# Substitutions in an antibody Fv modelled against a Trichomonas vaginalis TPR domain protein

The starting design was an antibody Fv, placed against a largely helical surface of a TPR domain-containing protein from Trichomonas vaginalis. All structures and binding effects were computed, not measured. Residues are numbered sequentially along each chain, and antibody residues are labelled heavy or light.

Target sequence: MLLSDNIELCEKAIQIGFSSSFTSLSSSLQYVLIRLLCKANRLIDALQCIKMLLHKRPQYAEVWFTLGLIYTFGAQYDEALHAFQKSILFKPNLIEAWANIGTIFELKPEKGDAMQLYKKAMDVTKAQVYFRQKLELLESSIESKPVFVELNDTDYFITPGKEQEIEYLKKVPVIPQNLLTLI

Starting design: VH: QVQLPESGPRLVKPSETLSLTCSVSGESISSSKFSWTWIRQHPGKGLEWIGNIHYSGSTNYSPSLKTRLTISIDTSKNQFYLRLNSATAADTAVYYCARLPSEEGRDYIIGYERVVWGQGTTVTVSS VL: DIVMTQSPLSLPVTPGEPASISCRSSQSLLYDDGHSALDWYLQKPGQSPQLLIYLVSVRASGVPDRFSGSGSGTYFTLKISRVEAEDVGVYYCMQSVQYPRTFGQGTKVEIK

Co-folded model of the target and the binder:
């Protein structure tokens, strides 16, 4: 997928995000639109679309995860923590969500919450190597830079069903320029 | 290791005040992550939630006990308290204190993983 | 107040067999954000209650895999896939959606 194709899809996704027809889209297409808005750095529009989708589908783990990421961009870590925890309640094996919760706890001076969280993550996800390495770094007092991880976009954009949704996005009207300045 | 021993008189006369102390050891009571809770269990019966207090002093009380009930906190002593005025025989129970998750805590997975109950203390209200 | 109704109230079991306990609430426990604040406790004879499962389905650390929780809205289930002698005691569900917090009546599990 070329970068220029992603930019065009992001512009069309922004148009859909302000359309009353957004709520009539399938939940998977709504999620694709939200991810495209995030890639376009249209975070306010993405939040509006997330609110509408979670009202319809409140147990949509990947949407909660995306909301958590948006909150981390604004350094709203309490809100991010809430969203990532919702994500693992609805999809317990979502390793990236556990990792991001741990990263939030690592921002605190006391590392006990992060260590306990990583131990719980190992138990639930069975991702022993990743979380054991995080625990070892914390116990060694070696400085680590906290890094938030994203979901793998390939599974959500390139799957056969999602190609048809992307083609739909190419046909929607361009969002008026005055709405683009709301971000 | 966090422990929540309950203490206070084991025998209370009718019409007197039932007073209990929960001493929090191993960790500070001053945390937005938790609610500090009283629960009781009548002889041979199930669990009954009495009320809670947040370290800020905010309280919630069971409506059936609210008119007689005061829950308070002393962060300098790392303790919280139960006072139940005008005791009757119906107040005879085992009383537990507990550290439960707070609605204000945004890290509720950790909050649930740190739930702690005291061992319980039996209070008898009798002439 | 939200009334929590457990069934059965008494559950004699044979070790090695499965067991199931239900909990029904008088109002939905479902928040707008999709989670339900329904927890399960076990009170073993002579002990304080211990948290088994929180938020419907999350096992507390140290709780064996044979315990599982499920449900939504107004109906919730605790399952024990293979009961062991150490599982005897009284099981309680509790809601934390509104004040006052309320428990079910308890389900006494004992060996036949």

CDR-H3 lay across target Gln85, Ile88, Leu89 and Phe105, with its backbone hydrogen-bonded to Gln85. Beside it, heavy Lys33 and Arg114 formed salt bridges with target Asp113. CDR-L1 reached target Gln59, Trp64, His82 and Lys86, while CDR-L2 met target Leu89 and Lys120.

## Heavy Asp107 to Asn and light Tyr54 to Arg

As a result of these substitutions, much predicted affinity was lost. Heavy Asp107 had rested against target Phe105 and paired with Lys108, while light Tyr54, in the framework, had grazed target Lys120. The variant could not be placed reliably. Removing a salt bridge and bringing a positive charge near a lysine were both plausible causes.

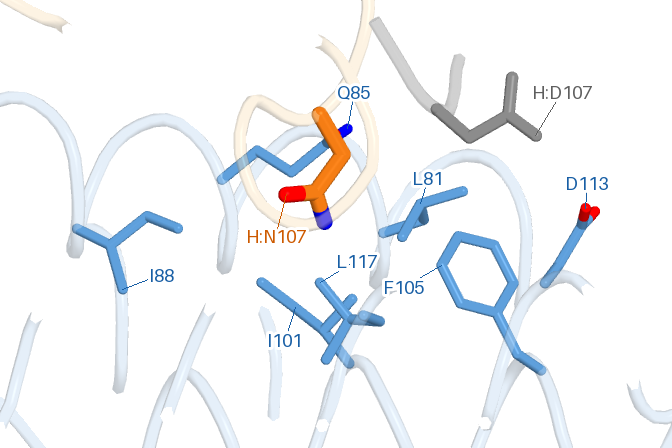
Heavy Asp107 to Asn near target Gln85, Phe105 and Asp113, with the old side chain gray, the new one orange and target residues blue. Throughout, dashed lines are the polar contacts of just the one model drawn; the discussion ignores those that don't recur across predictions.

## Light Gly34 to Val and His35 to Asp

This CDR-L1 pair was flagged for a large predicted loss of affinity. The light Gly34 backbone had hydrogen-bonded to target Gln59, and light His35 to target Lys86. Although aspartate could in principle pair with that lysine, no dependable pose emerged, and the two effects could not be separated.

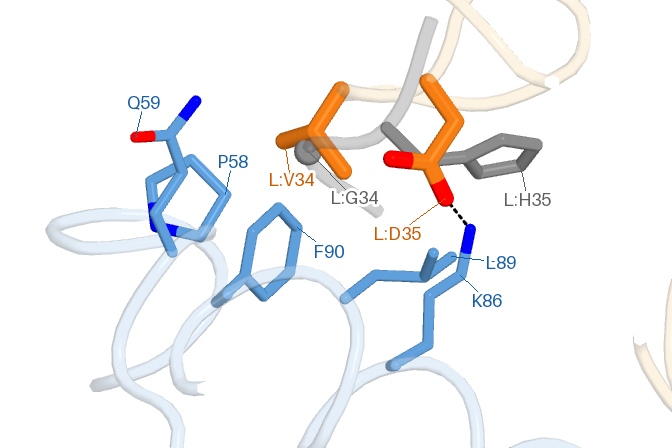
Light Gly34 to Val and His35 to Asp near target Gln59, Lys86 and Phe90.

## Heavy Lys33 to Arg, Tyr108 to Ser and Glu113 to Lys, and light Tyr54 to Phe

With these substitutions, predicted binding deteriorated sharply relative to the starting design, and the pose was uncertain. Serine removed the ring of heavy Tyr108, which had covered target Gln85 and Leu89. Lysine reversed the charge of heavy Glu113, the salt-bridge partner of target Lys120. These seemed likelier causes than the conservative changes at heavy 33 and light 54.

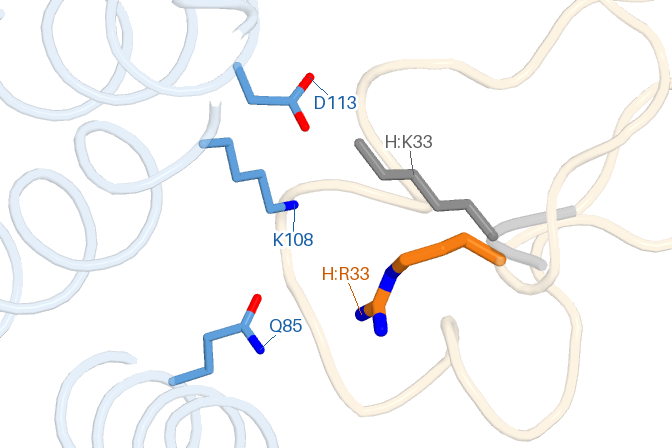
Heavy Lys33 to Arg near target Gln85, Lys108 and Asp113.

## Light Gly34 to Val

Introducing light Gly34 to Val alone lowered predicted binding. Valine touched target Phe90, but the backbone hydrogen bond to Gln59 disappeared and the pose shifted. Heavy Tyr108 gained contacts with target Ile88 and Pro92, while heavy Lys33 lost its salt bridge and heavy Arg106 its bond to target Gln85. A branched side chain apparently could not fit without moving the antibody.

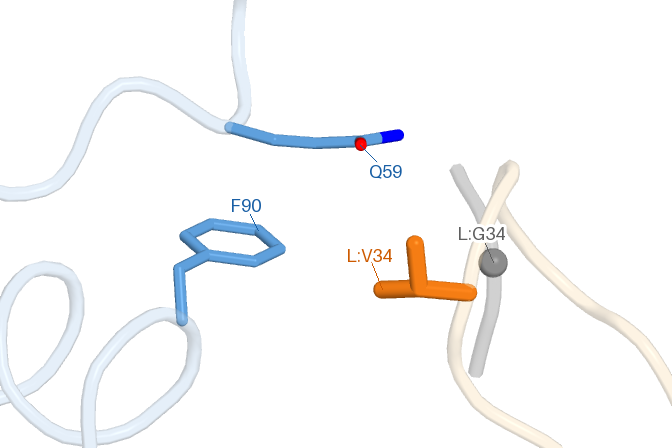
Light Gly34 to Val near target Gln59 and Phe90.

## Heavy Ile110 to Lys, and light Leu30 to Asn, Gly34 to Ile and Arg59 to Asn

Predicted affinity following these substitutions turned out far lower, with no trustworthy pose. Heavy Ile110 had nestled against target Phe105, Gln116 and Leu117, a largely nonpolar site probably ill suited to lysine. Isoleucine again crowded light 34. Light Leu30 had only brushed target Gln59, and light Arg59 had made a backbone hydrogen bond with target Lys120. No single cause was isolated.

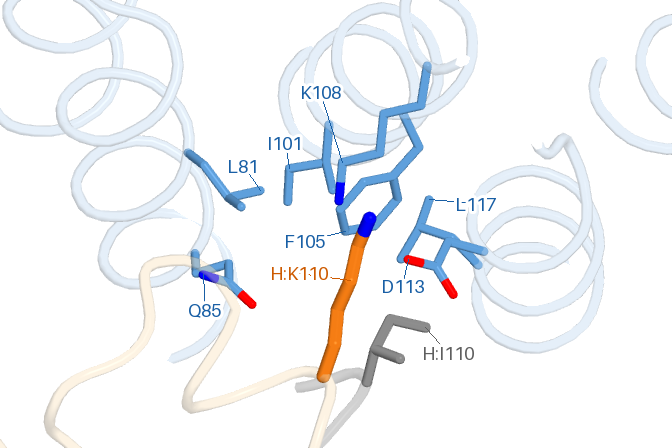
Heavy Ile110 to Lys near target Phe105, Asp113 and Leu117.

## Light Asp33 to Leu

Light Asp33 to Leu was tried, and modelled binding dropped steeply. The aspartate had leaned on target Trp64, hydrogen-bonded to His82 and formed a salt bridge with Lys86. Leucine is similar in shape but can make neither polar interaction, which probably explained why the variant had no well-defined placement.

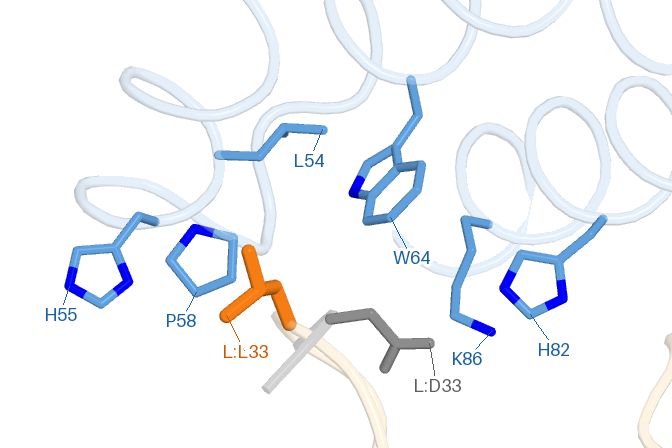
Light Asp33 to Leu near target Trp64, His82 and Lys86.

## Heavy Lys33 to Arg, Tyr108 to Leu and Ile110 to Leu, and light Ala60 to Val

As a result of these substitutions, predicted affinity was gained, and all were carried forward. Heavy Arg33 kept the salt bridge with target Asp113. Heavy Leu110 stayed against target Phe105 and Gln116, exchanging Leu117 for Asp113. Heavy Leu108 retained only the backbone bond to target Gln85, and light Val60, like alanine, hardly reached target Lys120. Heavy Arg106 newly touched target His82. These contacts did not clearly explain the gain.

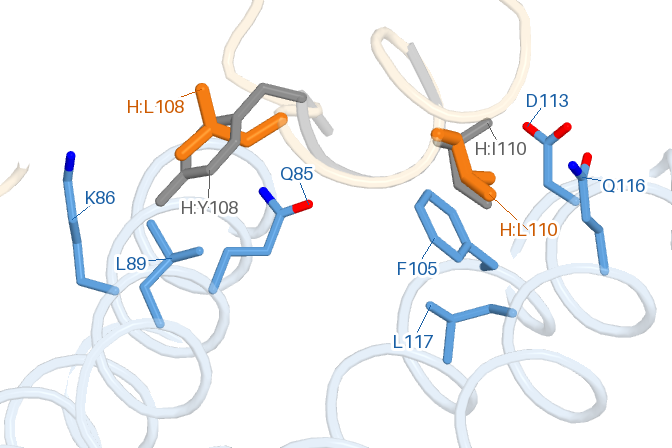
Heavy Ile110 to Leu and Tyr108 to Leu near target Gln85, Leu89, Phe105 and Gln116.

## Light His35 to Ile

This substitution was flagged for a predicted affinity gain over the best design so far and was kept. Histidine had hydrogen-bonded to target Lys86 and touched Phe90, whereas isoleucine lay against Lys86, Leu89 and Phe90. Covering this nonpolar patch apparently outweighed the lost hydrogen bond, even though light Gly34 also lost its bond to target Gln59.

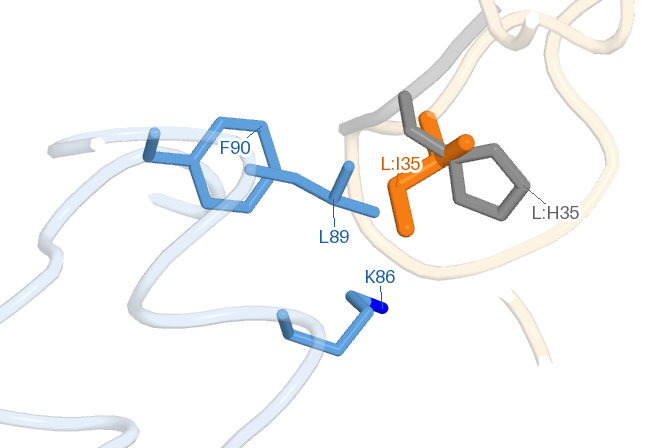
Light His35 to Ile near target Lys86, Leu89 and Phe90.

## Heavy Arg114 to Phe and light Asp33 to Ser

With this pair, predicted binding fell far below that of the best design so far, and the pose was unresolved. Phenylalanine could replace neither the salt bridge from heavy Arg114 to target Asp113 nor its hydrogen bond to Gln116. Light Asp33 then touched target Trp64 and had a backbone bond with Lys86, and serine removed its charge. Either change could have been responsible.

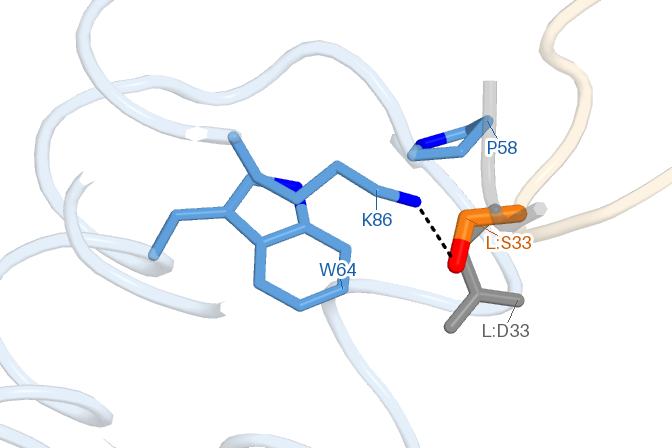
Light Asp33 to Ser near target Pro58, Trp64 and Lys86.

## Heavy Leu108 to Thr and light Asp33 to Ser

Introducing these substitutions greatly lowered predicted binding and left the placement in doubt. Heavy Leu108 had rested on target Gln85, where threonine offered less nonpolar surface. The recurrence of light Ser33 suggested, without proving, that the aspartate still mattered near target Lys86.

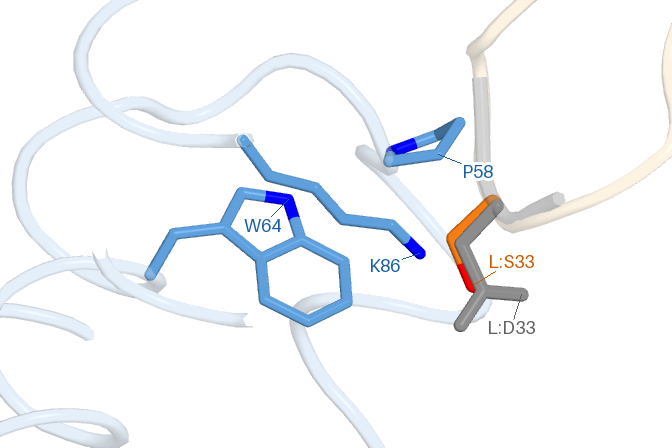
Light Asp33 to Ser beside target Trp64 and Lys86.

## Heavy Leu110 to Gln and Glu113 to Tyr

Predicted affinity following these CDR-H3 substitutions turned out much lower, without a reliable pose. Glutamine put a polar amide where leucine had met target Phe105, and tyrosine removed the charge that paired with target Lys120. Both plausibly contributed.

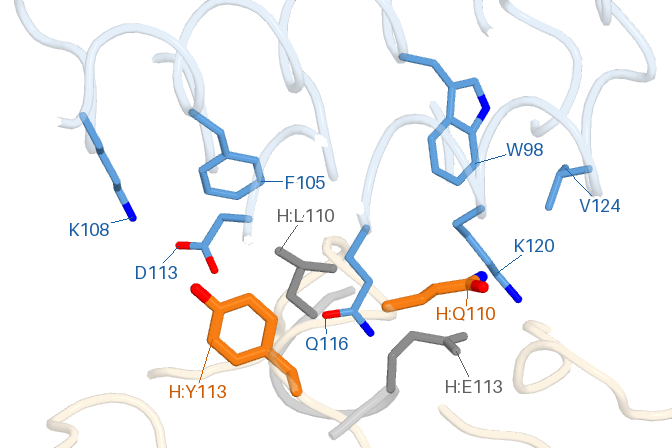
Heavy Leu110 to Gln and Glu113 to Tyr near target Phe105, Gln116 and Lys120.

## Heavy Leu108 to Phe and light Asp32 to Trp

When this pair was tried, modelled binding rose, and both substitutions were retained. Heavy Phe108 kept the backbone bond to target Gln85 and extended its contact to His82, Lys86 and Leu89. Light Asp32 had hydrogen-bonded to target His82 and paired with Lys86, whereas tryptophan lay against target Trp64. Heavy Arg106 gained a hydrogen bond to target His82. The added aromatic surface probably helped, although neither ring could be credited alone.

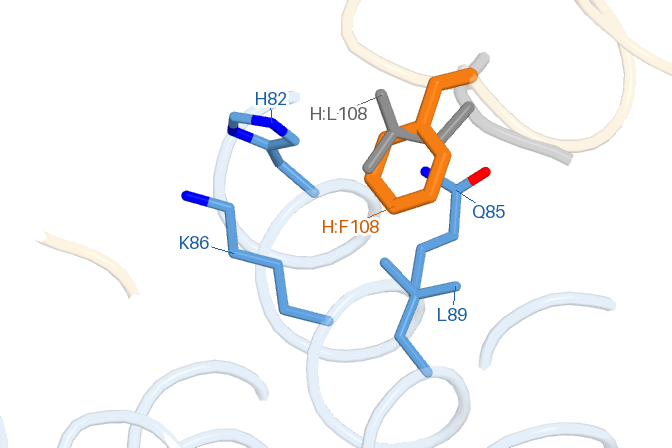
Heavy Leu108 to Phe near target His82, Gln85, Lys86 and Leu89.

## Heavy Phe108 to Tyr

As a result of restoring tyrosine here, predicted affinity was lost relative to the best design so far. The ring kept its contacts with target His82 and Gln85 but left Lys86 and Leu89. The hydroxyl, which had hydrogen-bonding opportunities in the starting design, appeared to prevent equally close seating in this altered interface.

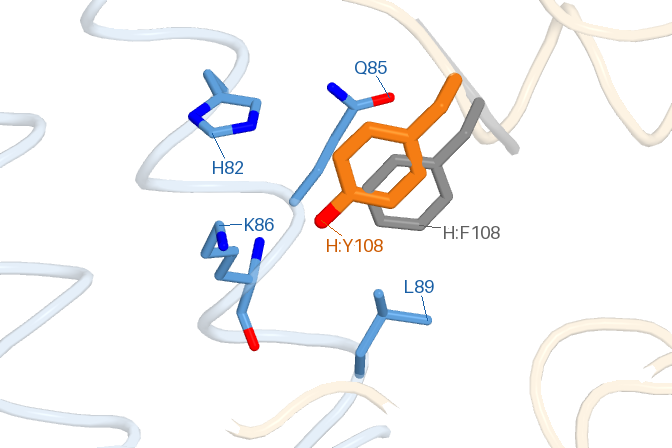
Heavy Phe108 to Tyr near target His82, Gln85, Lys86 and Leu89.

## Heavy Leu110 to Gln and light Arg59 to Gln

This pair was flagged for a large predicted affinity loss. Light Gln59 preserved the backbone bond to target Lys120, while heavy Gln110 kept target Phe105 but lost Asp113 and Gln116. Heavy Asp107 also left target Phe105, and heavy Arg106 lost its bond to target His82. This pointed toward heavy 110, although the lost arginine charge could also have mattered.

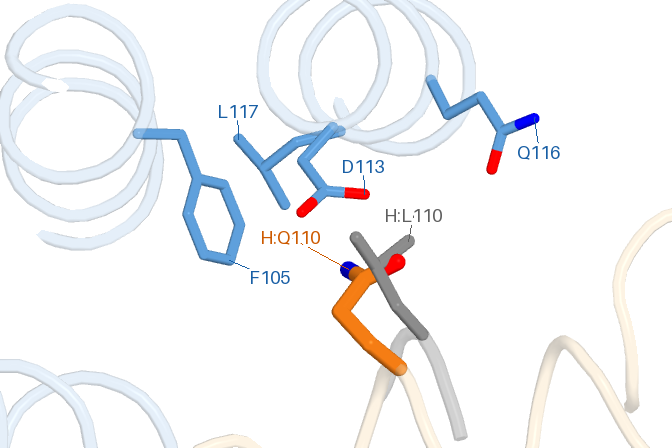
Heavy Leu110 to Gln near target Phe105, Asp113, Gln116 and Leu117.

## Final design and target preferences

The best design overall carried heavy Arg33, Phe108 and Leu110 with light Trp32, Ile35 and Val60. It was predicted to bind far better than the starting design, with a confidently modelled interface.

Final design: VH: QVQLPESGPRLVKPSETLSLTCSVSGESISSSRFSWTWIRQHPGKGLEWIGNIHYSGSTNYSPSLKTRLTISIDTSKNQFYLRLNSATAADTAVYYCARLPSEEGRDFILGYERVVWGQGTTVTVSS VL: DIVMTQSPLSLPVTPGEPASISCRSSQSLLYWDGISALDWYLQKPGQSPQLLIYLVSVRVSGVPDRFSGSGSGTYFTLKISRVEAEDVGVYYCMQSVQYPRTFGQGTKVEIK

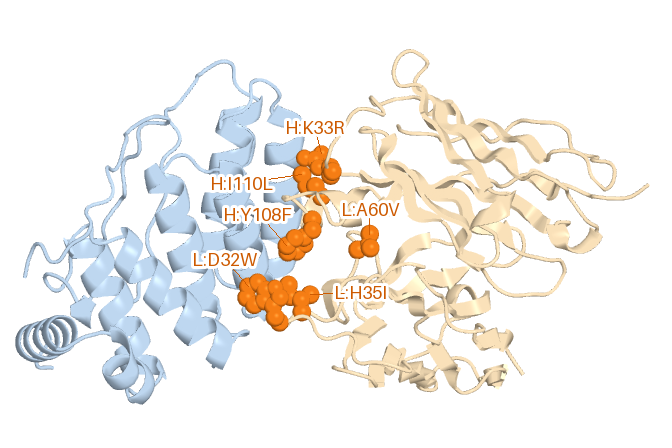
The whole final complex, with the target pale blue, the antibody pale orange and side chains differing from the start as orange spheres.

The predictions favored a CDR-H3 backbone hydrogen-bonded to target Gln85 and surrounded by nonpolar side chains: phenylalanine at heavy 108 over target His82 to Leu89, heavy Ile109 against target Ile88 and Trp98, and an aliphatic residue at heavy 110 beside target Phe105. Light Ile35 suited target Leu89 and Phe90, and light Trp32 was accommodated against target Trp64.

Around this core, they favored complementary charges: light Asp33 for target Lys86, heavy Glu113 for target Lys120, and heavy Arg33 and Arg114 for target Asp113. Single substitutions argued against leucine at light 33, valine in place of light Gly34, and tyrosine in place of heavy Phe108. Combined variants argued, less directly, against small polar residues at heavy 108, polar or charged residues at heavy 110, and removing the charges at heavy 107, 113 or 114.